# Interface replacements in a nanobody designed against a bacterial SCP2 domain-containing protein

The target was a bacterial SCP2 domain-containing protein.

Target sequence: MAKINFAKGAKKAGLAVMMADMIKANLKQKPEREKDLNALNGNIYLHAEDAEVDMTMVFKNGSLTVYRGKVGDPMISIAADSVTLLDLANISIKFGLPFYFDARGLAILWKLLTRQLKLKGLITHPIALTRFTKLMSVR

Starting nanobody (VHH), numbered sequentially along the chain: QLQLVESGGGLVQAGGSLRLSCTASGSTYLMGWFRQGPGKEREFVAYIRWDDGSTYYADSVKGRFTISRDNAKNTLYLQMNSLKSEDTAVYYCAALDYSDDEPPIVWGKGTRVTVSS

Folding the sequences together gives this model.
Amino acid sequence: MAKINFAKGAKKAGLAVMMADMIKANLKQKPEREKDLNALNGNIYLHAEDAEVDMTMVFKNGSLTVYRGKVGDPMISIAADSVTLLDLANISIKFGLPFYFDARGLAILWKLLTRQLKLKGLITHPIALTRFTKLMSVR
Amino acid sequence: QLQLVESGGGLVQAGGSLRLSCTASGSTYLMGWFRQGPGKEREFVAYIRWDDGSTYYADSVKGRFTISRDNAKNTLYLQMNSLKSEDTAVYYCAALDYSDDEPPIVWGKGTRVTVSS
């Protein structure tokens, strides 16, 4: 079974395909991130406010399946414009953890504080959020 | 030090056509088009997959816009047909840079498209 799959109709959400391809590229370039993929289990919901596009990334058994729309009961929900969702890729990873105290990380924190980036599940699923951030990061 | 340079923007009447170009200074991995209209946030327009050339579009531009690329020239294109006033925006290309230690998502400076009624 391929590591990254698309459910029927998911490829109609072009941003979702681009984000999934980014994770695929990150796994090729940084194979150590495969352990983060293998450890994730659950649904992560993403909403691109500018495009009004919904997607759910379902992590199970070391694979990712991308769905269009909201699927199941997501452990983490992220809403932002599409540019901000892509900017998650610019978060640095240092000592195996996200690092926010450079220019790009601080910009993401500012968007969170000003609610340009809306996040649910930080308190309840911090480890899952950390692993997802590492998968999204090209750094 | 990947740089992306957009060109081809301008003033065009509704119903008209324009072709935008984005030339990359080096190797790119993911390339797509985004736009920012007056008073709006930057939004996704189109994406072309690097491995099989499949194309994906925002619903607002499907059937009117065509993304393509010329790998020999490191150039991404956006053919815009049947332009509407709501297509007025600054158009940006974005790409991942896998040949650089710097942050890998790179944005161009943008090219302005104005569609008059």
């Amino acid at each position: 079974m391929a590591k990254i799959n698309f459910a029927k109709g998911a490829k109609k959400a072009g941003l979702a395909v681009m984000m999934a391809d980014m994770i695929k590229a990150n796994l090729k370039q940084k194979p150590e991130r495969e352990k983060d993929l293998n450890a994730l289990n659950g649904n992560i919901y993403l909403h691109a406010e500018d495009a009004e596009v919904d997607m759910t990334m379902v992590f199970k058994n070391g694979s990712l399946t991308v769905y269009r729309g909201k699927v199941g009961d997501p452990m983490i929900s992220i809403a932002a414009d599409s540019v901000t969702l892509l900017d998650l890729a610019n978060i640095s990873i240092k000592f195996g953890l996200p690092f926010y105290f450079d220019a790009r990380g601080l910009a993401i924190l500012w968007k969170l504080l000003t609610r340009q980036l809306k996040l649910k599940g930080l308190i309840t699923h911090p480890i899952a959020l950390t692993r997802f951030t590492k998968l999204m990061s090209v750094r | 030090q990947l740089q992306l340079v957009e060109s081809g923007g301008g003033l065009v009447q509704a119903g008209g056509s324009l072709r935008l170009s984005c030339t990359a200074s080096g190797s790119t991995y993911l390339m797509g088009w985004f736009r920012q209209g007056p008073g709006k946030e930057r939004e996704f327009v189109a994406y072309i997959r690097w491995d099989d050339g499949s194309t994906y579009y925002a619903d607002s531009v499907k059937g009117r816009f065509t993304i393509s690329r010329d790998n020999a020239k490191n150039t991404l294109y956006l053919q815009m047909n049947s332009l509407k006033s709501e297509d007025t925006a600054v158009y940006y290309c974005a790409a991942l840079d896998y040949s650089d230690d710097e942050p890998p998502i790179v944005w161009g400076k943008g090219t302005r498209v104005t569609v008059s009624s």

All structures and effects described here were predicted computationally and assessed at the binding interface; none was measured.

## Step 1. T55A/L96I

T55A/L96I was predicted to be helpful and became the parent sequence. Binder L96 had rested against target V138, and I96 kept that contact while also reaching target M22. Binder position 55 made no consistent contact before or after. Elsewhere, binder F34 gained target V83 and binder Y29 lost target A25. Better hydrophobic packing by isoleucine was a plausible cause, although neither replacement was tested alone.

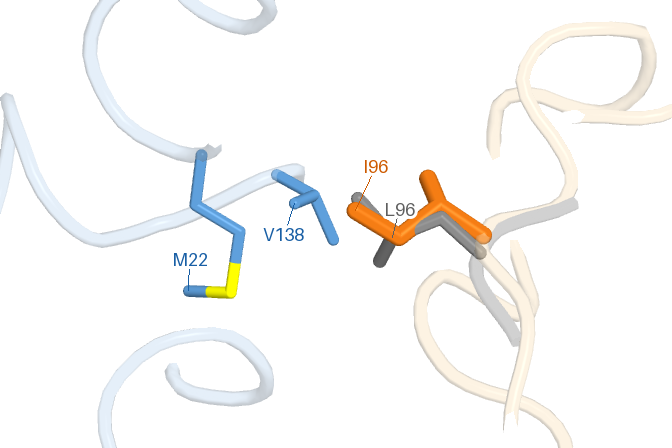
L96I beside target M22 and V138, with the old side chain gray, the new one orange and target residues blue. In every panel, a dashed line is a polar contact in that particular model; the text follows the consensus of the predictions, so the two can differ.

## Step 2. I96R

I96R was predicted to destabilize the complex and was not retained. Arginine stayed against target V138 and hydrogen-bonded to target N26 and Q29, but gave up M22. Binder Y98 also lost its hydrogen bond to target N26 and its packing against A25. The new polar contacts apparently did not compensate for those they displaced.

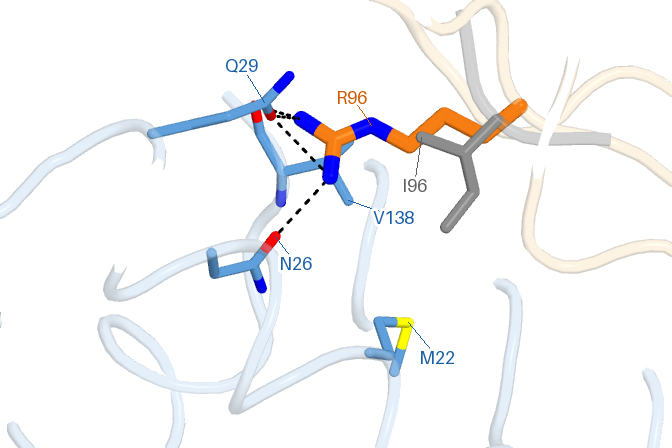
I96R with target M22, N26, Q29 and V138.

## Step 3. R49E/Y98V

R49E/Y98V gave a large predicted loss and was discarded. In the parent sequence, binder R49 formed a salt bridge with target D21, and binder Y98 contacted target A25, N26 and Q29. The variant could not be placed reliably, so its contacts were unknown. Glutamate may have been repelled by D21, and valine lacked tyrosine's reach and hydroxyl group.

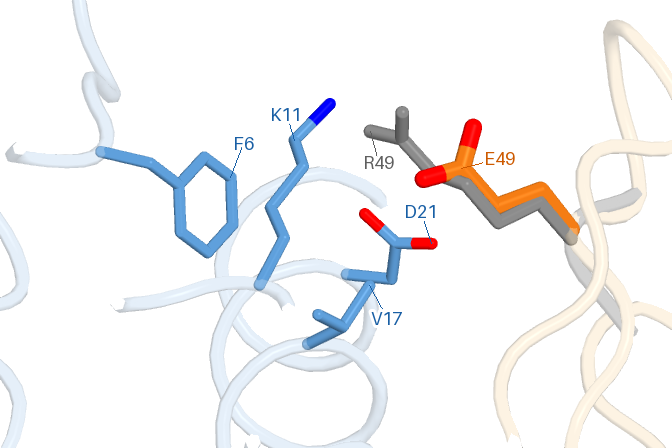
R49E with target F6, K11, V17 and D21.

## Step 4. Y47R/R49L/P104M

Y47R/R49L/P104M was predicted to be very harmful, and the parent sequence stood. The salt bridge to target D21 passed from binder position 49 to R47, leaving L49 merely touching the aspartate. R47 retained target M18 but lost the tyrosine's packing against V17 and D21. Binder P104 had contacted target N90, R104, V138 and R139, whereas methionine reached only R104. Relocating the salt bridge seemingly could not offset the lost packing.

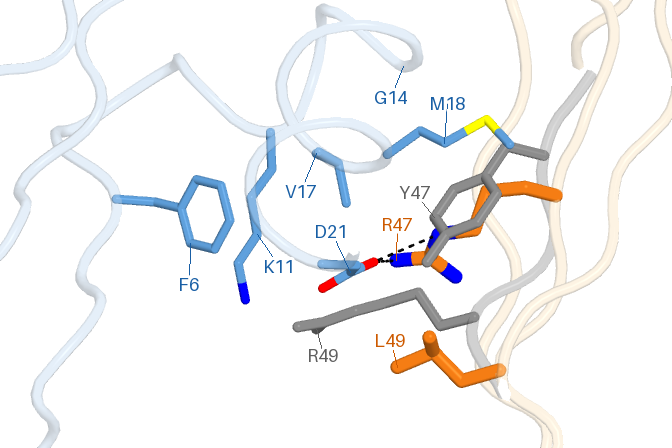
Y47R/R49L with nearby target residues, including V17, M18 and D21.

## Step 5. P103G/I105T

P103G/I105T was predicted to be harmless, but brought no advantage and was not adopted. At binder position 103, proline and glycine alike only grazed target R104. Binder T105 exchanged isoleucine's packing against target L86 and A89 for a hydrogen bond to N90. This may have been a roughly even trade, although contacts added elsewhere produced no net benefit.

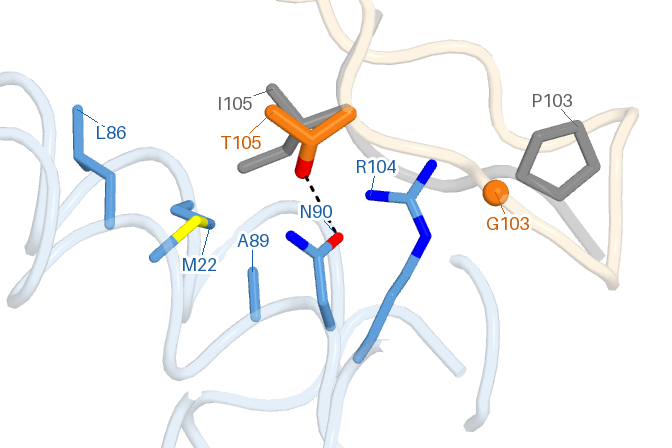
P103G/I105T with target M22, L86, A89, N90 and R104.

## Step 6. Y47L/R49Y/I105N

Y47L/R49Y/I105N was predicted to destabilize the complex severely and was dropped. No dependable binding geometry emerged. The replacements removed binder Y47 and R49, which had held target D21 through a hydrogen bond and a salt bridge, along with the isoleucine beside target L86 and A89. Disruption around D21 was a likely contributor, but the effects could not be separated.

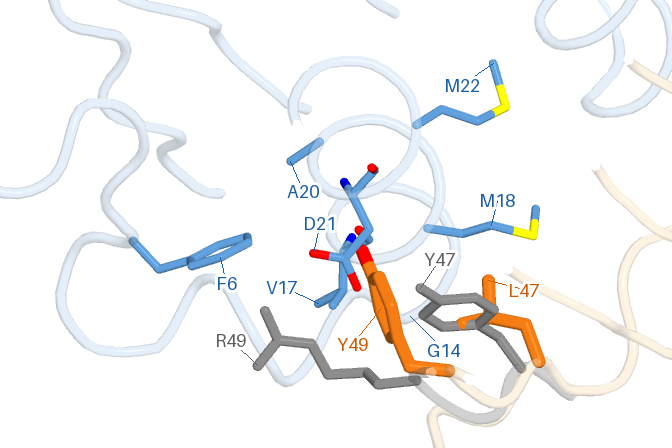
Y47L/R49Y, with the variant overlaid on the parent's pose, near target V17, M18, D21 and M22.

## Step 7. Y29S/I105V

The predicted effect of Y29S/I105V was neutral, leaving the parent sequence unchanged. Neither tyrosine nor serine at binder position 29 engaged the target consistently. Binder V105 kept target L86 and lost A89, while gaining packing and a backbone hydrogen bond with N90. This patch appeared to accommodate a smaller branched side chain.

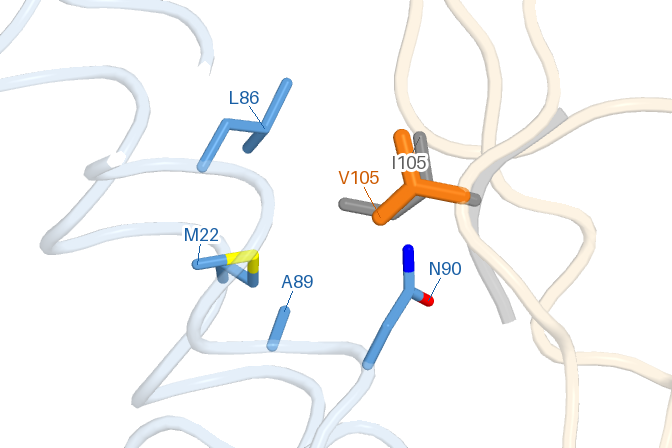
I105V with target M22, L86, A89 and N90.

## Step 8. Y98T/P103D

A predicted loss followed Y98T/P103D, which was set aside. Binder T98 touched target A25 and V138 but lacked the tyrosine's contact with Q29 and hydrogen bond to N26. Salt bridges formed between binder D103 and target R104 and between binder D101 and target K30, while binder I105 lost target L86. The added charge pairs were perhaps worth less than the contacts surrendered.

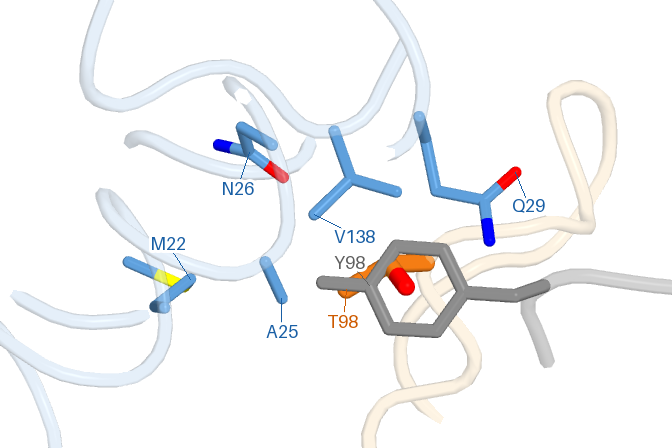
Y98T with target M22, A25, N26, Q29 and V138.

## Step 9. R49L/Y98A/E102R

R49L/Y98A/E102R was predicted to be highly harmful and was not kept. It eliminated the side chains behind the salt bridges from binder R49 to target D21 and from binder E102 to target R139, as well as the ring lying against target A25 and Q29. The variant's placement was too uncertain to show new contacts, and any of these changes could have contributed.

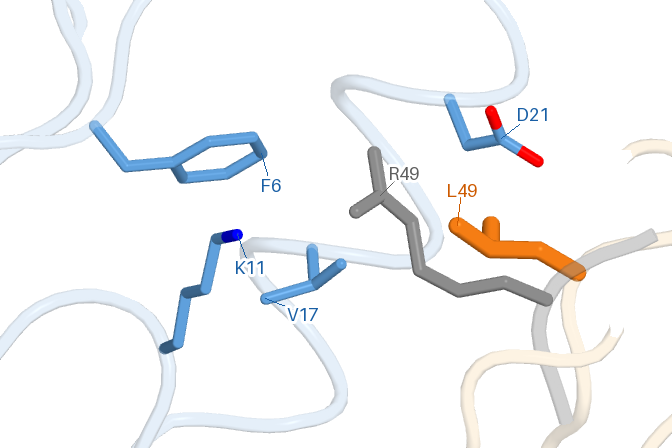
R49L with target F6, K11, V17 and D21.

## Step 10. M31I/Y47R

M31I/Y47R produced a large predicted loss and was rejected. Binder M31 had made no persistent target contact, whereas binder Y47 had covered target V17, M18 and D21. No reliable complex was obtained. Removal of the tyrosine was the more direct explanation, though an effect of M31I on the nanobody's own structure remained possible.

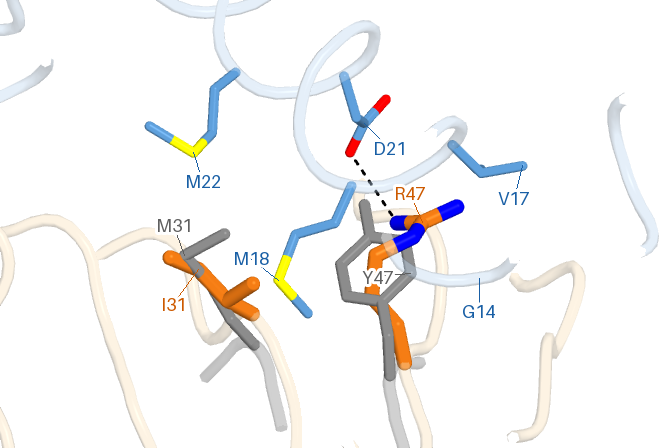
M31I/Y47R with target G14, V17, M18, D21 and M22.

## Step 11. Y56R

Y56R was predicted to destabilize the complex strongly, so tyrosine was retained. Binder Y56 had lain against target K11, G14 and V17. Arginine preserved the latter two contacts but brought a positive charge close to K11. Binder F34 also lost target M18, and binder Y47 lost its packing against target D21. Repulsion probably compounded the loss of the ring.

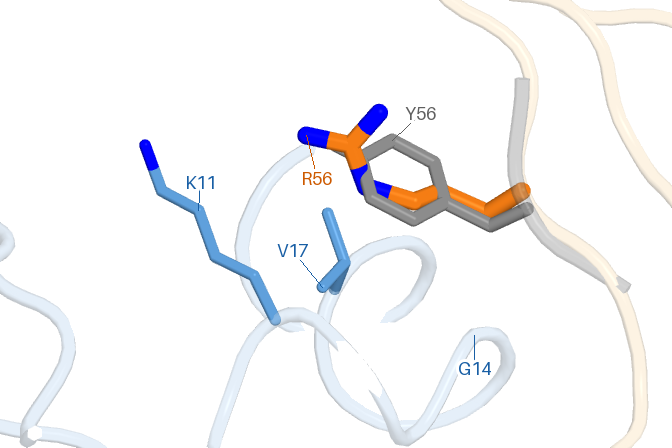
Y56R with target K11, G14 and V17.

## Step 12. Y56L

Y56L was predicted to be harmful and was not carried forward. Leucine contacted target G14 and V17 but did not reach K11, and binder K62 lost its hydrogen bond to the backbone of target K12. The penalty was smaller than with arginine, consistent with a helical surface that suited a flat ring best and a positive side chain least.

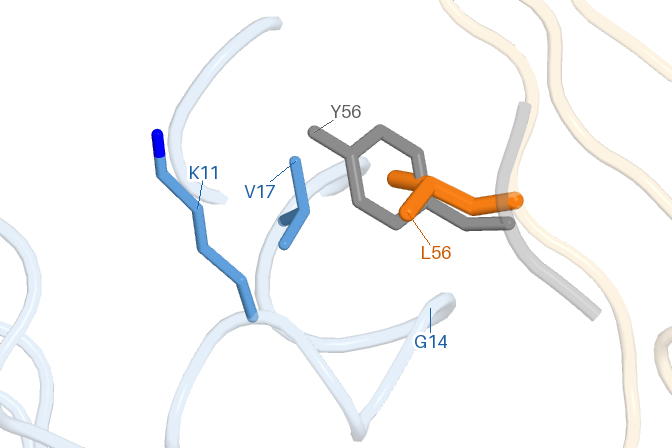
Y56L with target K11, G14 and V17.

## Step 13. Y47V

Y47V caused a large predicted loss and was discarded. Tyrosine had spanned target V17, M18 and D21 and hydrogen-bonded to D21; with valine, the nanobody could not be positioned with confidence. This single replacement isolated the importance of binder Y47, probably because a short aliphatic group supplied neither the broad surface nor the hydroxyl.

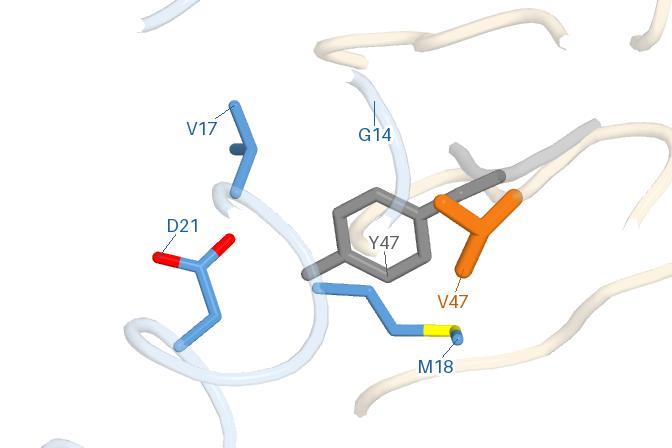
Y47V, with the variant overlaid on the parent's pose, near target G14, V17, M18 and D21.

## Step 14. L30I

L30I was predicted to stabilize the complex greatly, and the variant became the parent sequence. Binder L30 had touched target D21 and M22 in the starting design but had no consistent contact in the outgoing parent. I30 packed against target M18, D21, M22 and A25. Neighboring binder Y29 gained target A25 and K28 and a hydrogen bond to Q29, although binder F44 and Y98 lost hydrogen bonds. Branching closer to the backbone may have seated this binder loop better against the helix.

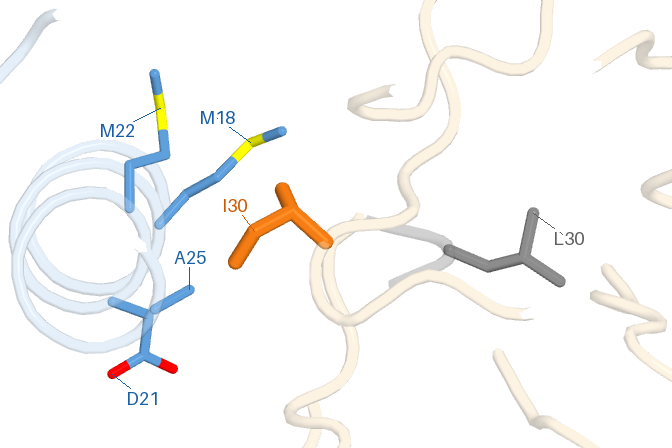
L30I, with the previous binder overlaid on the new pose, near target M18, D21, M22 and A25.

## Step 15. Y47K/P103E/P104R

Y47K/P103E/P104R was predicted to be very harmful and was dropped. Binder K47 kept the tyrosine's packing partners and formed a salt bridge with target D21, while binder E103 paired with target K30. However, arginine at binder position 104 lost proline's packing and approached the like-charged target R104. The nanobody shifted, and binder Y29 lost its contacts. These disturbances apparently outweighed the new salt bridges.

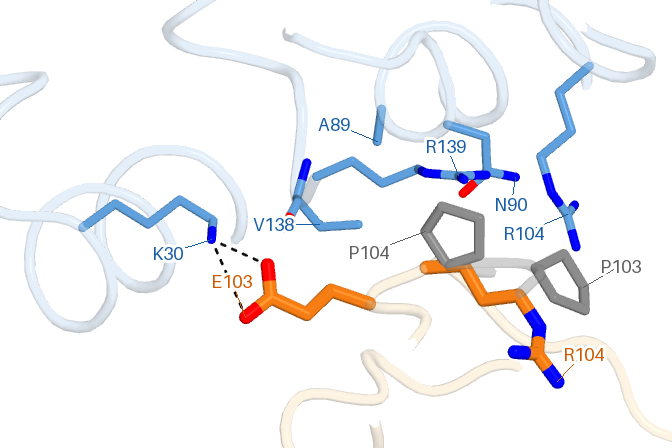
P103E/P104R with target K30, A89, N90, R104, V138 and R139.

## Step 16. D97R/E102T/I105T

With D97R/E102T/I105T, the predicted loss was large, and the parent sequence was kept. Binder D97 had made a backbone hydrogen bond to target R139, binder E102 a salt bridge with target R104, and binder I105 contacts with target L86, A89 and N90. The variant yielded no trustworthy arrangement. Because I105T had been tolerated in step 5, removing acids and adding a positive charge near target arginines seemed the likelier cause.

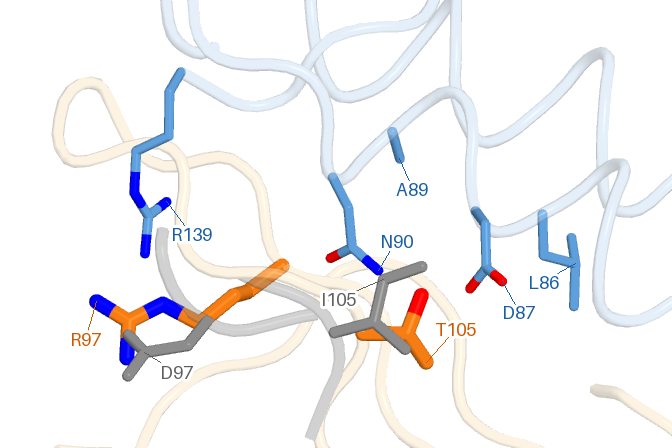
D97R/I105T, with the variant overlaid on the parent's pose, near target L86, D87, A89, N90 and R139.

## Step 17. S54G/D101Y/I105T

S54G/D101Y/I105T gave a predicted gain and was adopted. Binder position 54 still had no consistent target contact, and binder Y101 preserved the backbone hydrogen bond to target R139. Binder T105 lost target A89 but kept isoleucine's other contacts, adding hydrogen bonds to target D87 and N90. Binder F44 regained its backbone hydrogen bond to target S82. Threonine's methyl and hydroxyl groups plausibly suited this partly polar patch, but the gain could not be assigned to one replacement.

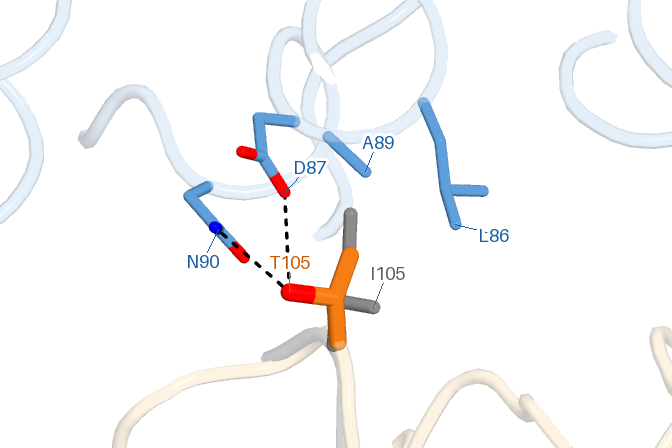
I105T with target L86, D87, A89 and N90.

## Final design and target preferences

The best design carried L30I/S54G/T55A/L96I/D101Y/I105T, accumulated in steps 1, 14 and 17. It showed a large predicted gain over the start, with a confidently modelled interface.

Final sequence: QLQLVESGGGLVQAGGSLRLSCTASGSTYIMGWFRQGPGKEREFVAYIRWDDGGAYYADSVKGRFTISRDNAKNTLYLQMNSLKSEDTAVYYCAAIDYSDYEPPTVWGKGTRVTVSS

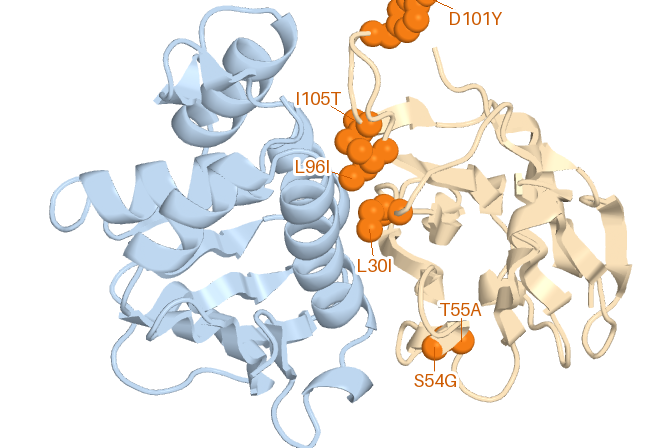
The whole final complex, with the target pale blue, the binder pale orange and side chains differing from the start as orange spheres.

The predictions favored close packing along the target's helical surface from K11 to Q29. Single replacements supported isoleucine at binder position 30, against target M18 to A25; tyrosine at binder position 47, covering target V17 and M18 and hydrogen-bonding to D21; and tyrosine at binder position 56, over target G14. At binder position 96, between target M22 and V138, hydrophobic isoleucine was preferred to arginine.

Combined replacements gave less direct support for binder R49 opposite target D21, a large aromatic residue at binder position 98, proline at 104 and an acid at 102 near the target's arginines. Binder position 105 accepted isoleucine, valine or threonine. The predictions disfavored shrinking the interface tyrosines at binder positions 47, 56 and 98, adding positive charge beside target K11, R104 or R139, and trading established packing for new salt bridges.